# Tuning an antibody Fv against ferrous iron transport protein A

The target is ferrous iron transport protein A from Bacillota, possibly just one domain of it. The site spans part of a helix, several strands and their connecting loops.

Target sequence: MPLTMVNVGEVNKIRKIGGNEETRRFLENLGFVAGSEVTVLSTIGGNVIVNIKDSRIAINQDMARHIMV

Starting Fv: VH: QVQLVQSGAEVKKPGASVKVSCRASGYTYNNQALSWVRQAPGQGLEWMGWIIPAFGLTDYSQKLQGRVTMTTDTSTNTVYMELRTLQSDDTAVYYCAREYSKRGPNGGWTIVHVWGQGTTVTVSS VL: DVVMTQSPLSLPVTLGQPASISCRSSQSLLYKDGYTYLNWFQQGPGQSPRRLIYKVSNRISGVPDRFSGSGSGTDFTLKISRVEAEDVGVYYCMQSIGLTDTFGGGTKVEIK

Co-folded model of the target and the binder:
Amino acid sequence: MPLTMVNVGEVNKIRKIGGNEETRRFLENLGFVAGSEVTVLSTIGGNVIVNIKDSRIAINQDMARHIMV
Amino acid sequence: QVQLVQSGAEVKKPGASVKVSCRASGYTYNNQALSWVRQAPGQGLEWMGWIIPAFGLTDYSQKLQGRVTMTTDTSTNTVYMELRTLQSDDTAVYYCAREYSKRGPNGGWTIVHVWGQGTTVTVSS
Amino acid sequence: DVVMTQSPLSLPVTLGQPASISCRSSQSLLYKDGYTYLNWFQQGPGQSPRRLIYKVSNRISGVPDRFSGSGSGTDFTLKISRVEAEDVGVYYCMQSIGLTDTFGGGTKVEIK
Repeated sequence: MPLTMVNVGEVNKIRKIGGNEETRRFLENLGFVAGSEVTVLSTIGGNVIVNIKDSRIAINQDMARHIMV
Repeated sequence: QVQLVQSGAEVKKPGASVKVSCRASGYTYNNQALSWVRQAPGQGLEWMGWIIPAFGLTDYSQKLQGRVTMTTDTSTNTVYMELRTLQSDDTAVYYCAREYSKRGPNGGWTIVHVWGQGTTVTVSS
Repeated sequence: DVVMTQSPLSLPVTLGQPASISCRSSQSLLYKDGYTYLNWFQQGPGQSPRRLIYKVSNRISGVPDRFSGSGSGTDFTLKISRVEAEDVGVYYCMQSIGLTDTFGGGTKVEIK
């Protein structure tokens, strides 16, 4: 399911990253790669704040829906 | 090779405000949190808050809520921390810091630690 | 905010001897994702701080294996198995649960 549908605070493992090559590269450089654990910390105003690779990172909903867990 | 370069030392009177800048150079993403931490002379570290520049998202320590504002200018890769209504106990070195993971040389993930050089703010009558 | 309490405040140590620093939090640092968010930082004289350990026991790359972290819930320990001259400085625990960070008061390690 896309990252936009998970519960806040639950750990999920990334299965794949969708979208075009530019989207995948952008997300991969932030640590969103298959097999990585991700935890949604908060959802605020169309943004998702996550812990990924031990970093606090925000992405918008459009980007978050490409992250399949 | 990300670097954080901070603005120079400031001397202020009680009741004034200070705005410290922190400019990032090298390859960075504005989606990653950047923290501000201060250290009074001879004392420990105090977390002030963080900002995620891409969206202007902030969270401040309860102690400083109402006196601190963090902002960003993404066109210059610069984050600002403004502390208002200064008192003598705000005398400190102010650090910006960014700690995040990135892909290392051999494809593994490495936690990157970048701290600015510090900005001394002195509040005296 | 979570309150972090360190002990001792000052720790004079003989070179080559072990050192142990305690940290206690006012609430559990176990987050609902199943991880415990306790970090250790080191600040040498005249230097900016650096993280040594994250999530209780994971050493940052380049940190010598004489540094080890342990603990759970609200009680945590940093150990240096054999203190070297370069280890002098102030050590801070820090909680990073959720969206906030809180440092402990620090422990000054010095050679006696």

Numbering is sequential along each chain, not an antibody scheme. All structures and binding effects here are computed rather than measured, so they could be mistaken.

## 1. VH position 32

With Q to H at position 32 of VH, predicted binding rises. Both side chains in this CDR-H1 spot lie against target I57, and the flat histidine ring may fit it better. The gain comes despite VL D33 losing its hydrogen bond to target T39. This candidate becomes the current lead.

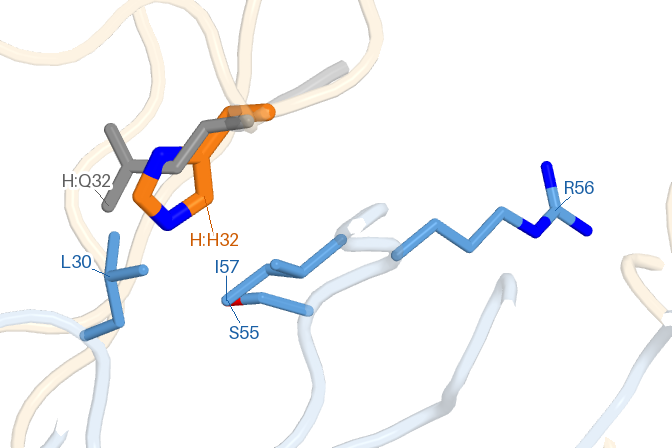
VH Q to H at position 32 near target L30, S55, R56 and I57, with the old side chain gray, the new one orange and the target blue. Throughout, dashed lines are the polar contacts of just the one model drawn; a bond that most other predictions lack is treated as absent in the text.

## 2. VH positions 32 and 103

With H to M at position 32 and R to L at position 103 introduced in VH, modelled affinity falls. Methionine still meets target I57, while L103 in CDR-H3 gives up arginine's faint contact with target V33. Losing either the ring or the charge could be responsible. The current lead stays.

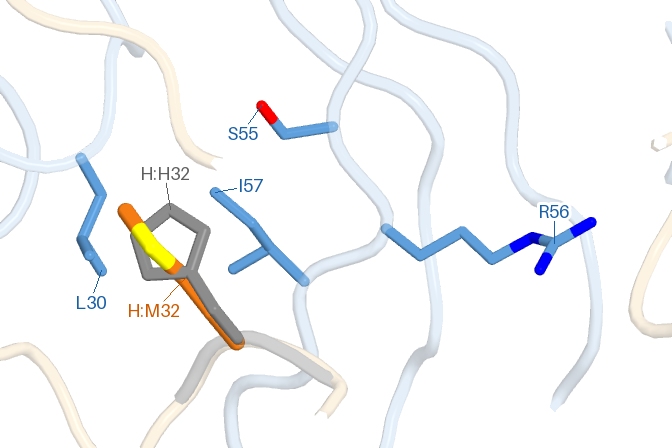
VH H to M at position 32, with target L30, S55, R56 and I57.

## 3. VH position 100, VL positions 31 and 32

The candidate with VH Y to T at position 100, VL Y to Q at position 31 and VL K to L at position 32 is predicted to bind about as well as the current lead. VH 100 only grazes target S55 either way. In CDR-L1, Q31 loses tyrosine's contacts with target G9 and L41, and L32 stays against G9 without lysine's hydrogen bond to the target V8 backbone. VL D33 trades its backbone bond to G9 for contact with target V11. This edge seems tolerant, but nothing is carried forward.

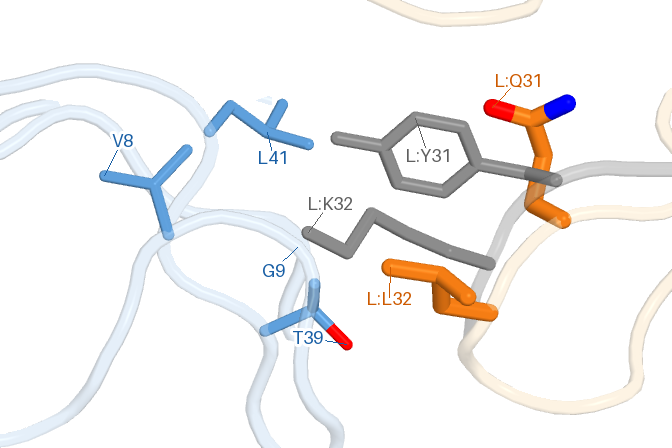
VL K to L at position 32 and Y to Q at position 31, with target V8, G9, T39 and L41.

## 4. VH position 33

Given A to G at position 33 of VH, computed binding drops. Alanine makes a backbone-to-backbone hydrogen bond with target R56, which glycine hardly reaches. VL Y35 also stops resting against target E37. Glycine has the same backbone groups, so its flexibility may be what loosens the pairing. Alanine stays.

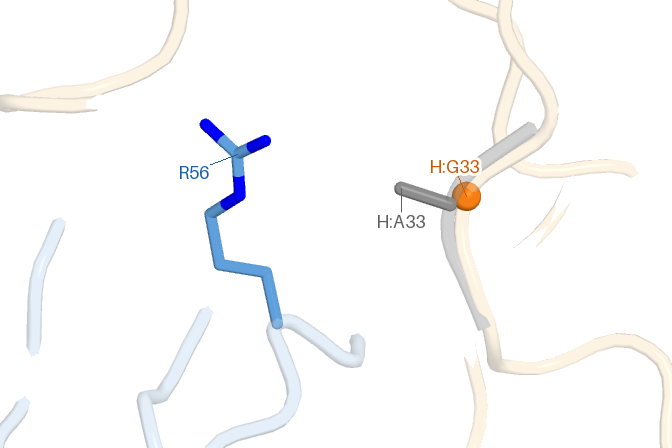
VH A to G at position 33, with target R56.

## 5. VH positions 31, 57 and 101

With N to L at position 31, L to H at position 57 and S to K at position 101 in VH, predicted affinity falls sharply. In the current lead, N31 hydrogen-bonds to the target A58 backbone, L57 covers target N47 and I49, and S101 bonds to target K53 and S55. Leucine's side chain cannot hydrogen-bond, and lysine could repel K53. The candidate has no reliable pose to test these ideas against, and it is dropped.

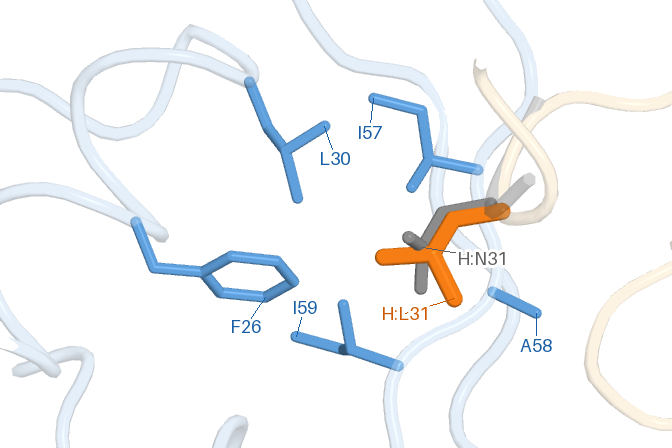
VH N to L at position 31, with target F26, L30, I57, A58 and I59.

## 6. VL positions 54, 97 and 99

The VL candidate with Y to R at position 54, I to P at position 97 and L to P at position 99 is expected to bind far less well. Framework R54 adds a salt bridge to target D54. In CDR-L3, P97 takes over contact with target L41 as P99 lets go, and VL S96 loses its backbone bond to target R56. The prolines may distort the loop, outweighing any benefit from the charge pair. The current lead is unchanged.

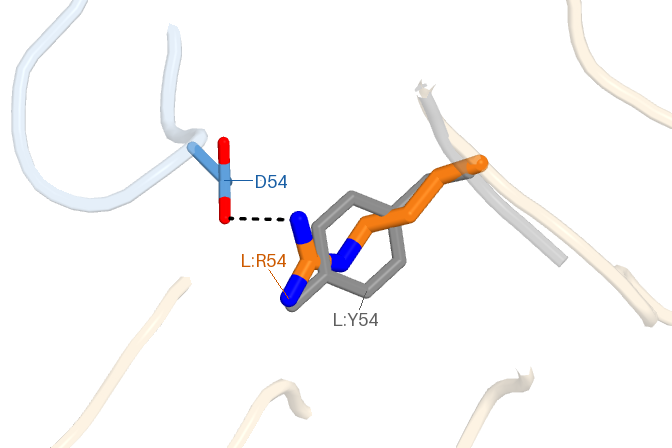
VL Y to R at position 54, with target D54.

## 7. VH position 29, VL position 54

Given VH Y to L at position 29 and VL Y to V at position 54, modelled binding drops. VH Y29 lies against target F26, N29 and L30 and hydrogen-bonds to N29, whereas leucine makes no lasting contact. The shorter VL V54 only skims target D54. This candidate cannot separate the two losses, and neither mutation is kept.

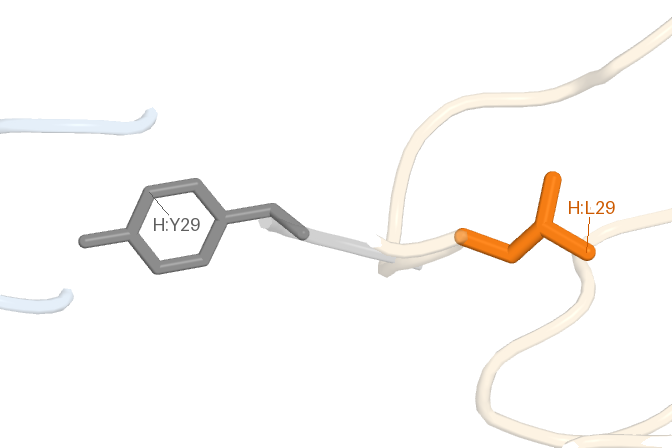
VH Y to L at position 29, with the old binder laid onto the new pose and no target residue close enough to draw.

## 8. VH positions 33 and 111

With A to L at position 33 and I to L at position 111 in VH, predicted affinity rises. L33 keeps the backbone bond to target R56 and now nestles against that residue, plausibly using arginine's nonpolar stem. L111 meets target D54 as isoleucine did. VH E99 gains contacts with target S55 and R56, while VH S101 and VL S96 lose their backbone bonds to S55 and R56, respectively. Credit belongs to the pair, and both enter the current lead.

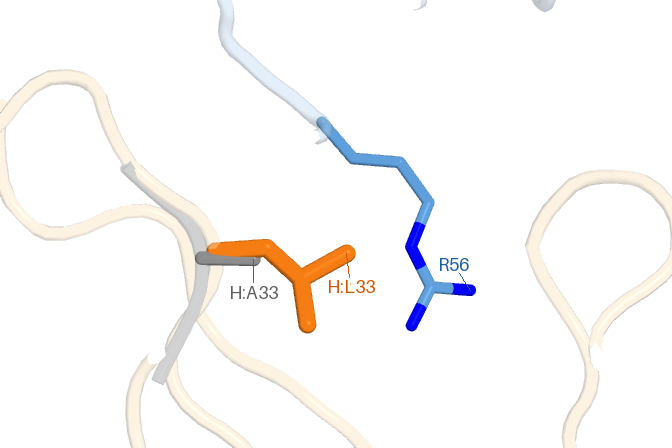
VH A to L at position 33, with target R56.

## 9. VH position 29

The candidate with Y to S at position 29 of VH is predicted to bind about equally well. Serine gives up tyrosine's contacts with the target helix, apart from a brush with L30. Those contacts appear dispensable, so candidate 7 may have suffered from VL V54 or from something specific to leucine. The current lead retains tyrosine.

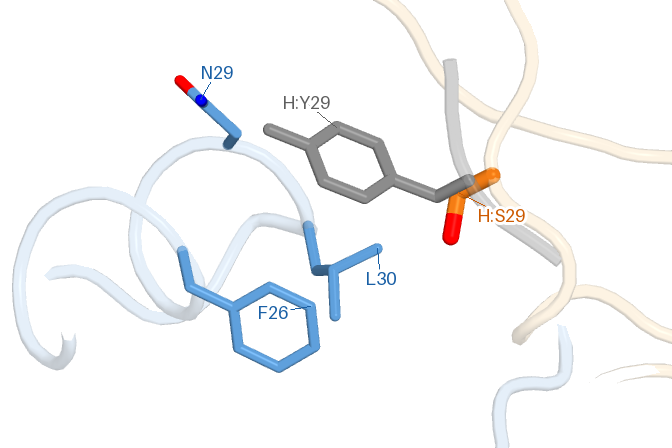
VH Y to S at position 29, with target F26, N29 and L30.

## 10. VH position 52, VL positions 54 and 101

Given VH I to R at position 52, VL Y to L at position 54 and VL D to R at position 101, computed binding drops steeply. In the current lead, I52 sits against target I49 and A58, Y54 hydrogen-bonds to target D54, and D101 forms a salt bridge with target R56. The arginines would put charge on a nonpolar patch and beside a like charge. Both are plausible penalties, though no trustworthy pose emerges. All three mutations are discarded.

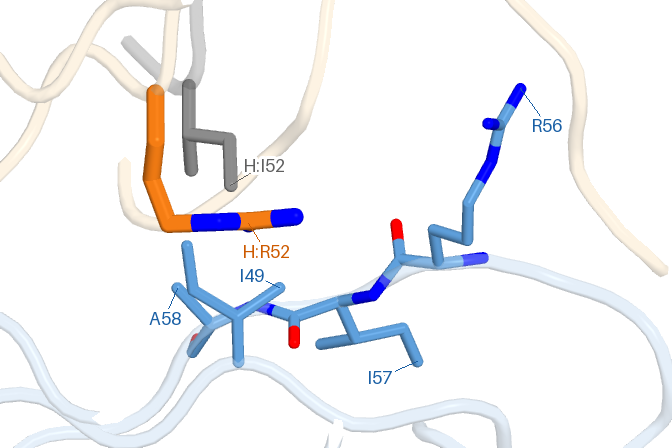
VH I to R at position 52, laid onto the earlier design's pose, with target I49, R56, I57 and A58.

## 11. VH positions 29 and 112

With Y to S at position 29 and V to M at position 112 in VH, modelled affinity holds steady. S29 again just grazes target L30. Neither valine nor methionine at this CDR-H3 position makes lasting target contact, and the current lead stands.

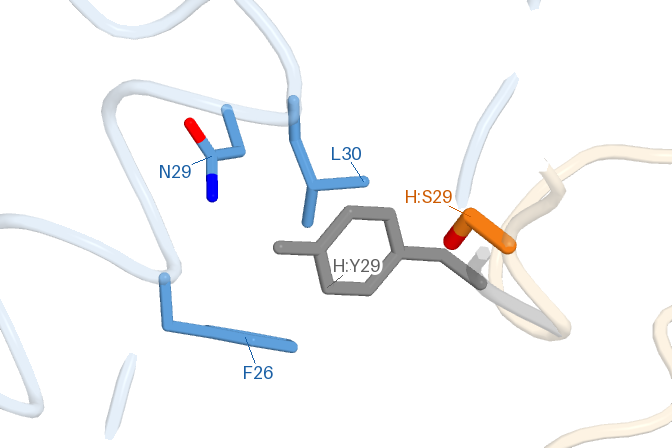
VH Y to S at position 29, with target F26, N29 and L30.

## 12. VH positions 29 and 106

The VH candidate with Y to S at position 29 and N to D at position 106 is expected to bind much like the current lead. Serine sheds the same helix contacts, and VH E99 eases away from target R56. Position 106 in CDR-H3 stays off the target, which may explain why the added charge matters little. Neither mutation is adopted.

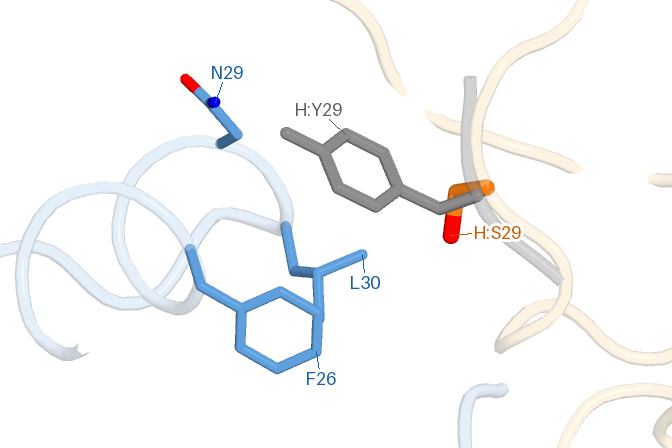
VH Y to S at position 29, shown beside target F26, N29 and L30.

## 13. VH positions 31 and 57

Given N to K at position 31 and L to T at position 57 in VH, predicted binding drops. K31 keeps the backbone pairing with target A58 but loses asparagine's side-chain bond, and shifts from target L30 to F26. VH Y29 loses hold of target F26 and N29. In CDR-H2, T57 touches target I44 instead of N47 and I49. Either the lost bond or the reduced nonpolar cover could matter. The current lead stays.

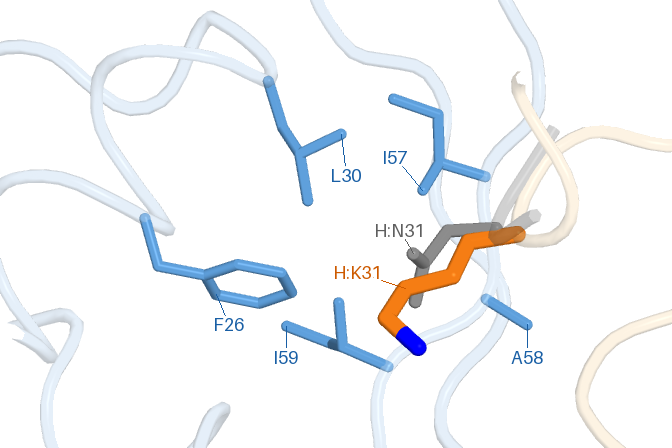
VH N to K at position 31, with target F26, L30, I57, A58 and I59.

## 14. VH position 103, VL positions 98 and 99

With VH R to Y at position 103, VL G to L at position 98 and VL L to Y at position 99, computed affinity falls. VH 103 remains off the target, and VL L98 preserves the backbone bond to target R56. VL Y99 leaves target L41 and I49 for S42, and VH L57 also loses I49. Uncovering that hydrophobic patch is a plausible cost. The candidate is set aside.

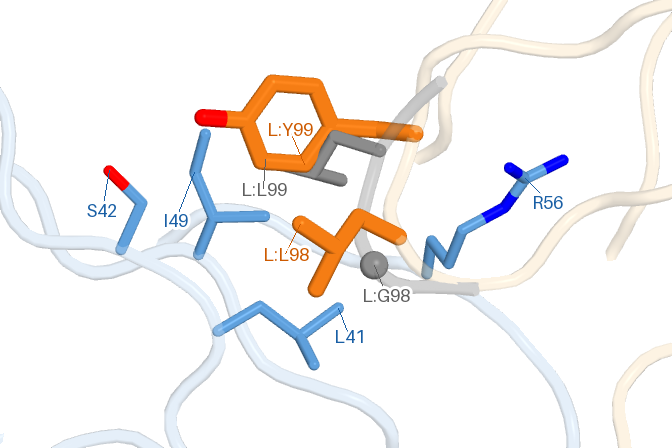
VL L to Y at position 99 and G to L at position 98, with target L41, S42, I49 and R56.

## 15. VH positions 29, 99 and 112

The VH candidate with Y to S at position 29, E to A at position 99 and V to F at position 112 is predicted to bind better. S29 only brushes target L30, and F112 makes no lasting target contact. A99 gives up glutamate's salt bridge and hydrogen bond to target R56. VH S101 regains its backbone bond to target S55, while VL Y54 loses its hydrogen bond to target D54.

These contacts do not readily explain the gain. Serine alone was neutral, which suggests A99 or F112 helps, perhaps by settling CDR-H3. All three enter the current lead.

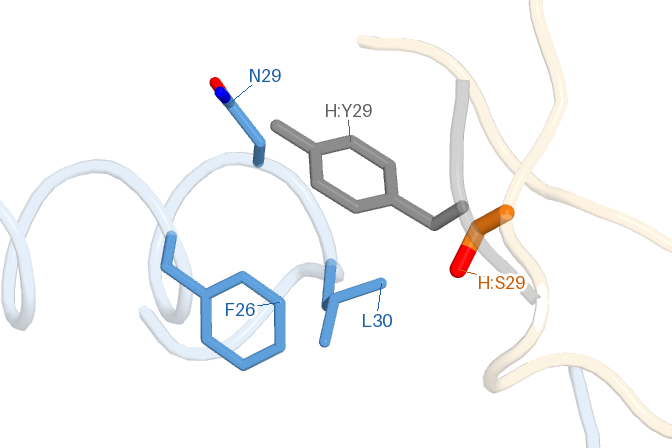
VH Y to S at position 29, alongside target F26, N29 and L30.

## What the predictions favor

Candidate 15 is the best overall, with a confidently modelled interface and far better predicted binding than the start. It carries VH S29, H32, L33, A99, L111 and F112, with VL unchanged.

Final Fv: VH: QVQLVQSGAEVKKPGASVKVSCRASGYTSNNHLLSWVRQAPGQGLEWMGWIIPAFGLTDYSQKLQGRVTMTTDTSTNTVYMELRTLQSDDTAVYYCARAYSKRGPNGGWTLFHVWGQGTTVTVSS VL: DVVMTQSPLSLPVTLGQPASISCRSSQSLLYKDGYTYLNWFQQGPGQSPRRLIYKVSNRISGVPDRFSGSGSGTDFTLKISRVEAEDVGVYYCMQSIGLTDTFGGGTKVEIK

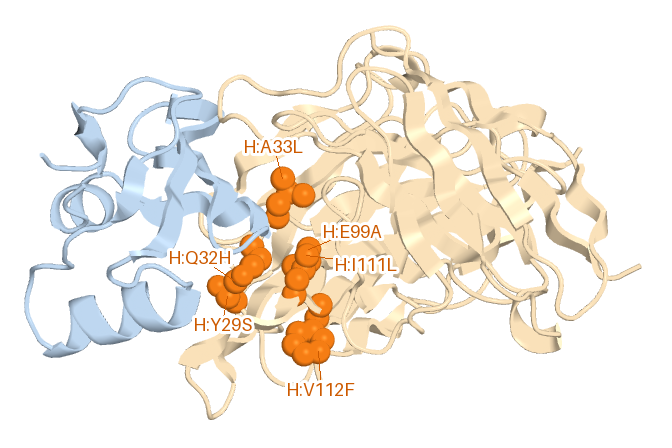
The final complex, with the target pale blue, the binder pale orange and side chains that differ from the start as orange spheres.

The interface centers on target K53 through A58. The predictions favor backbone pairing with R56 and A58, supported by leucine at VH 33 and asparagine at VH 31, with histidine at VH 32 against I57. Keep a small polar residue at VH 101 by target K53 and S55, an acid at VL 101 facing R56, and VL Y54 and K55 beside target D54.

The surface around target L41, I49 and A58 appears to want hydrophobic cover from VH I52, F55 and L57 and VL L99. VH 29 and CDR-L1 positions 31 and 32 look more forgiving.

Avoid glycine at VH 33. On weaker evidence from combined mutations, avoid prolines in CDR-L3 and positive charges at VH 31, 52 and 101 or VL 101. A salt bridge alone is no guarantee of better predicted binding.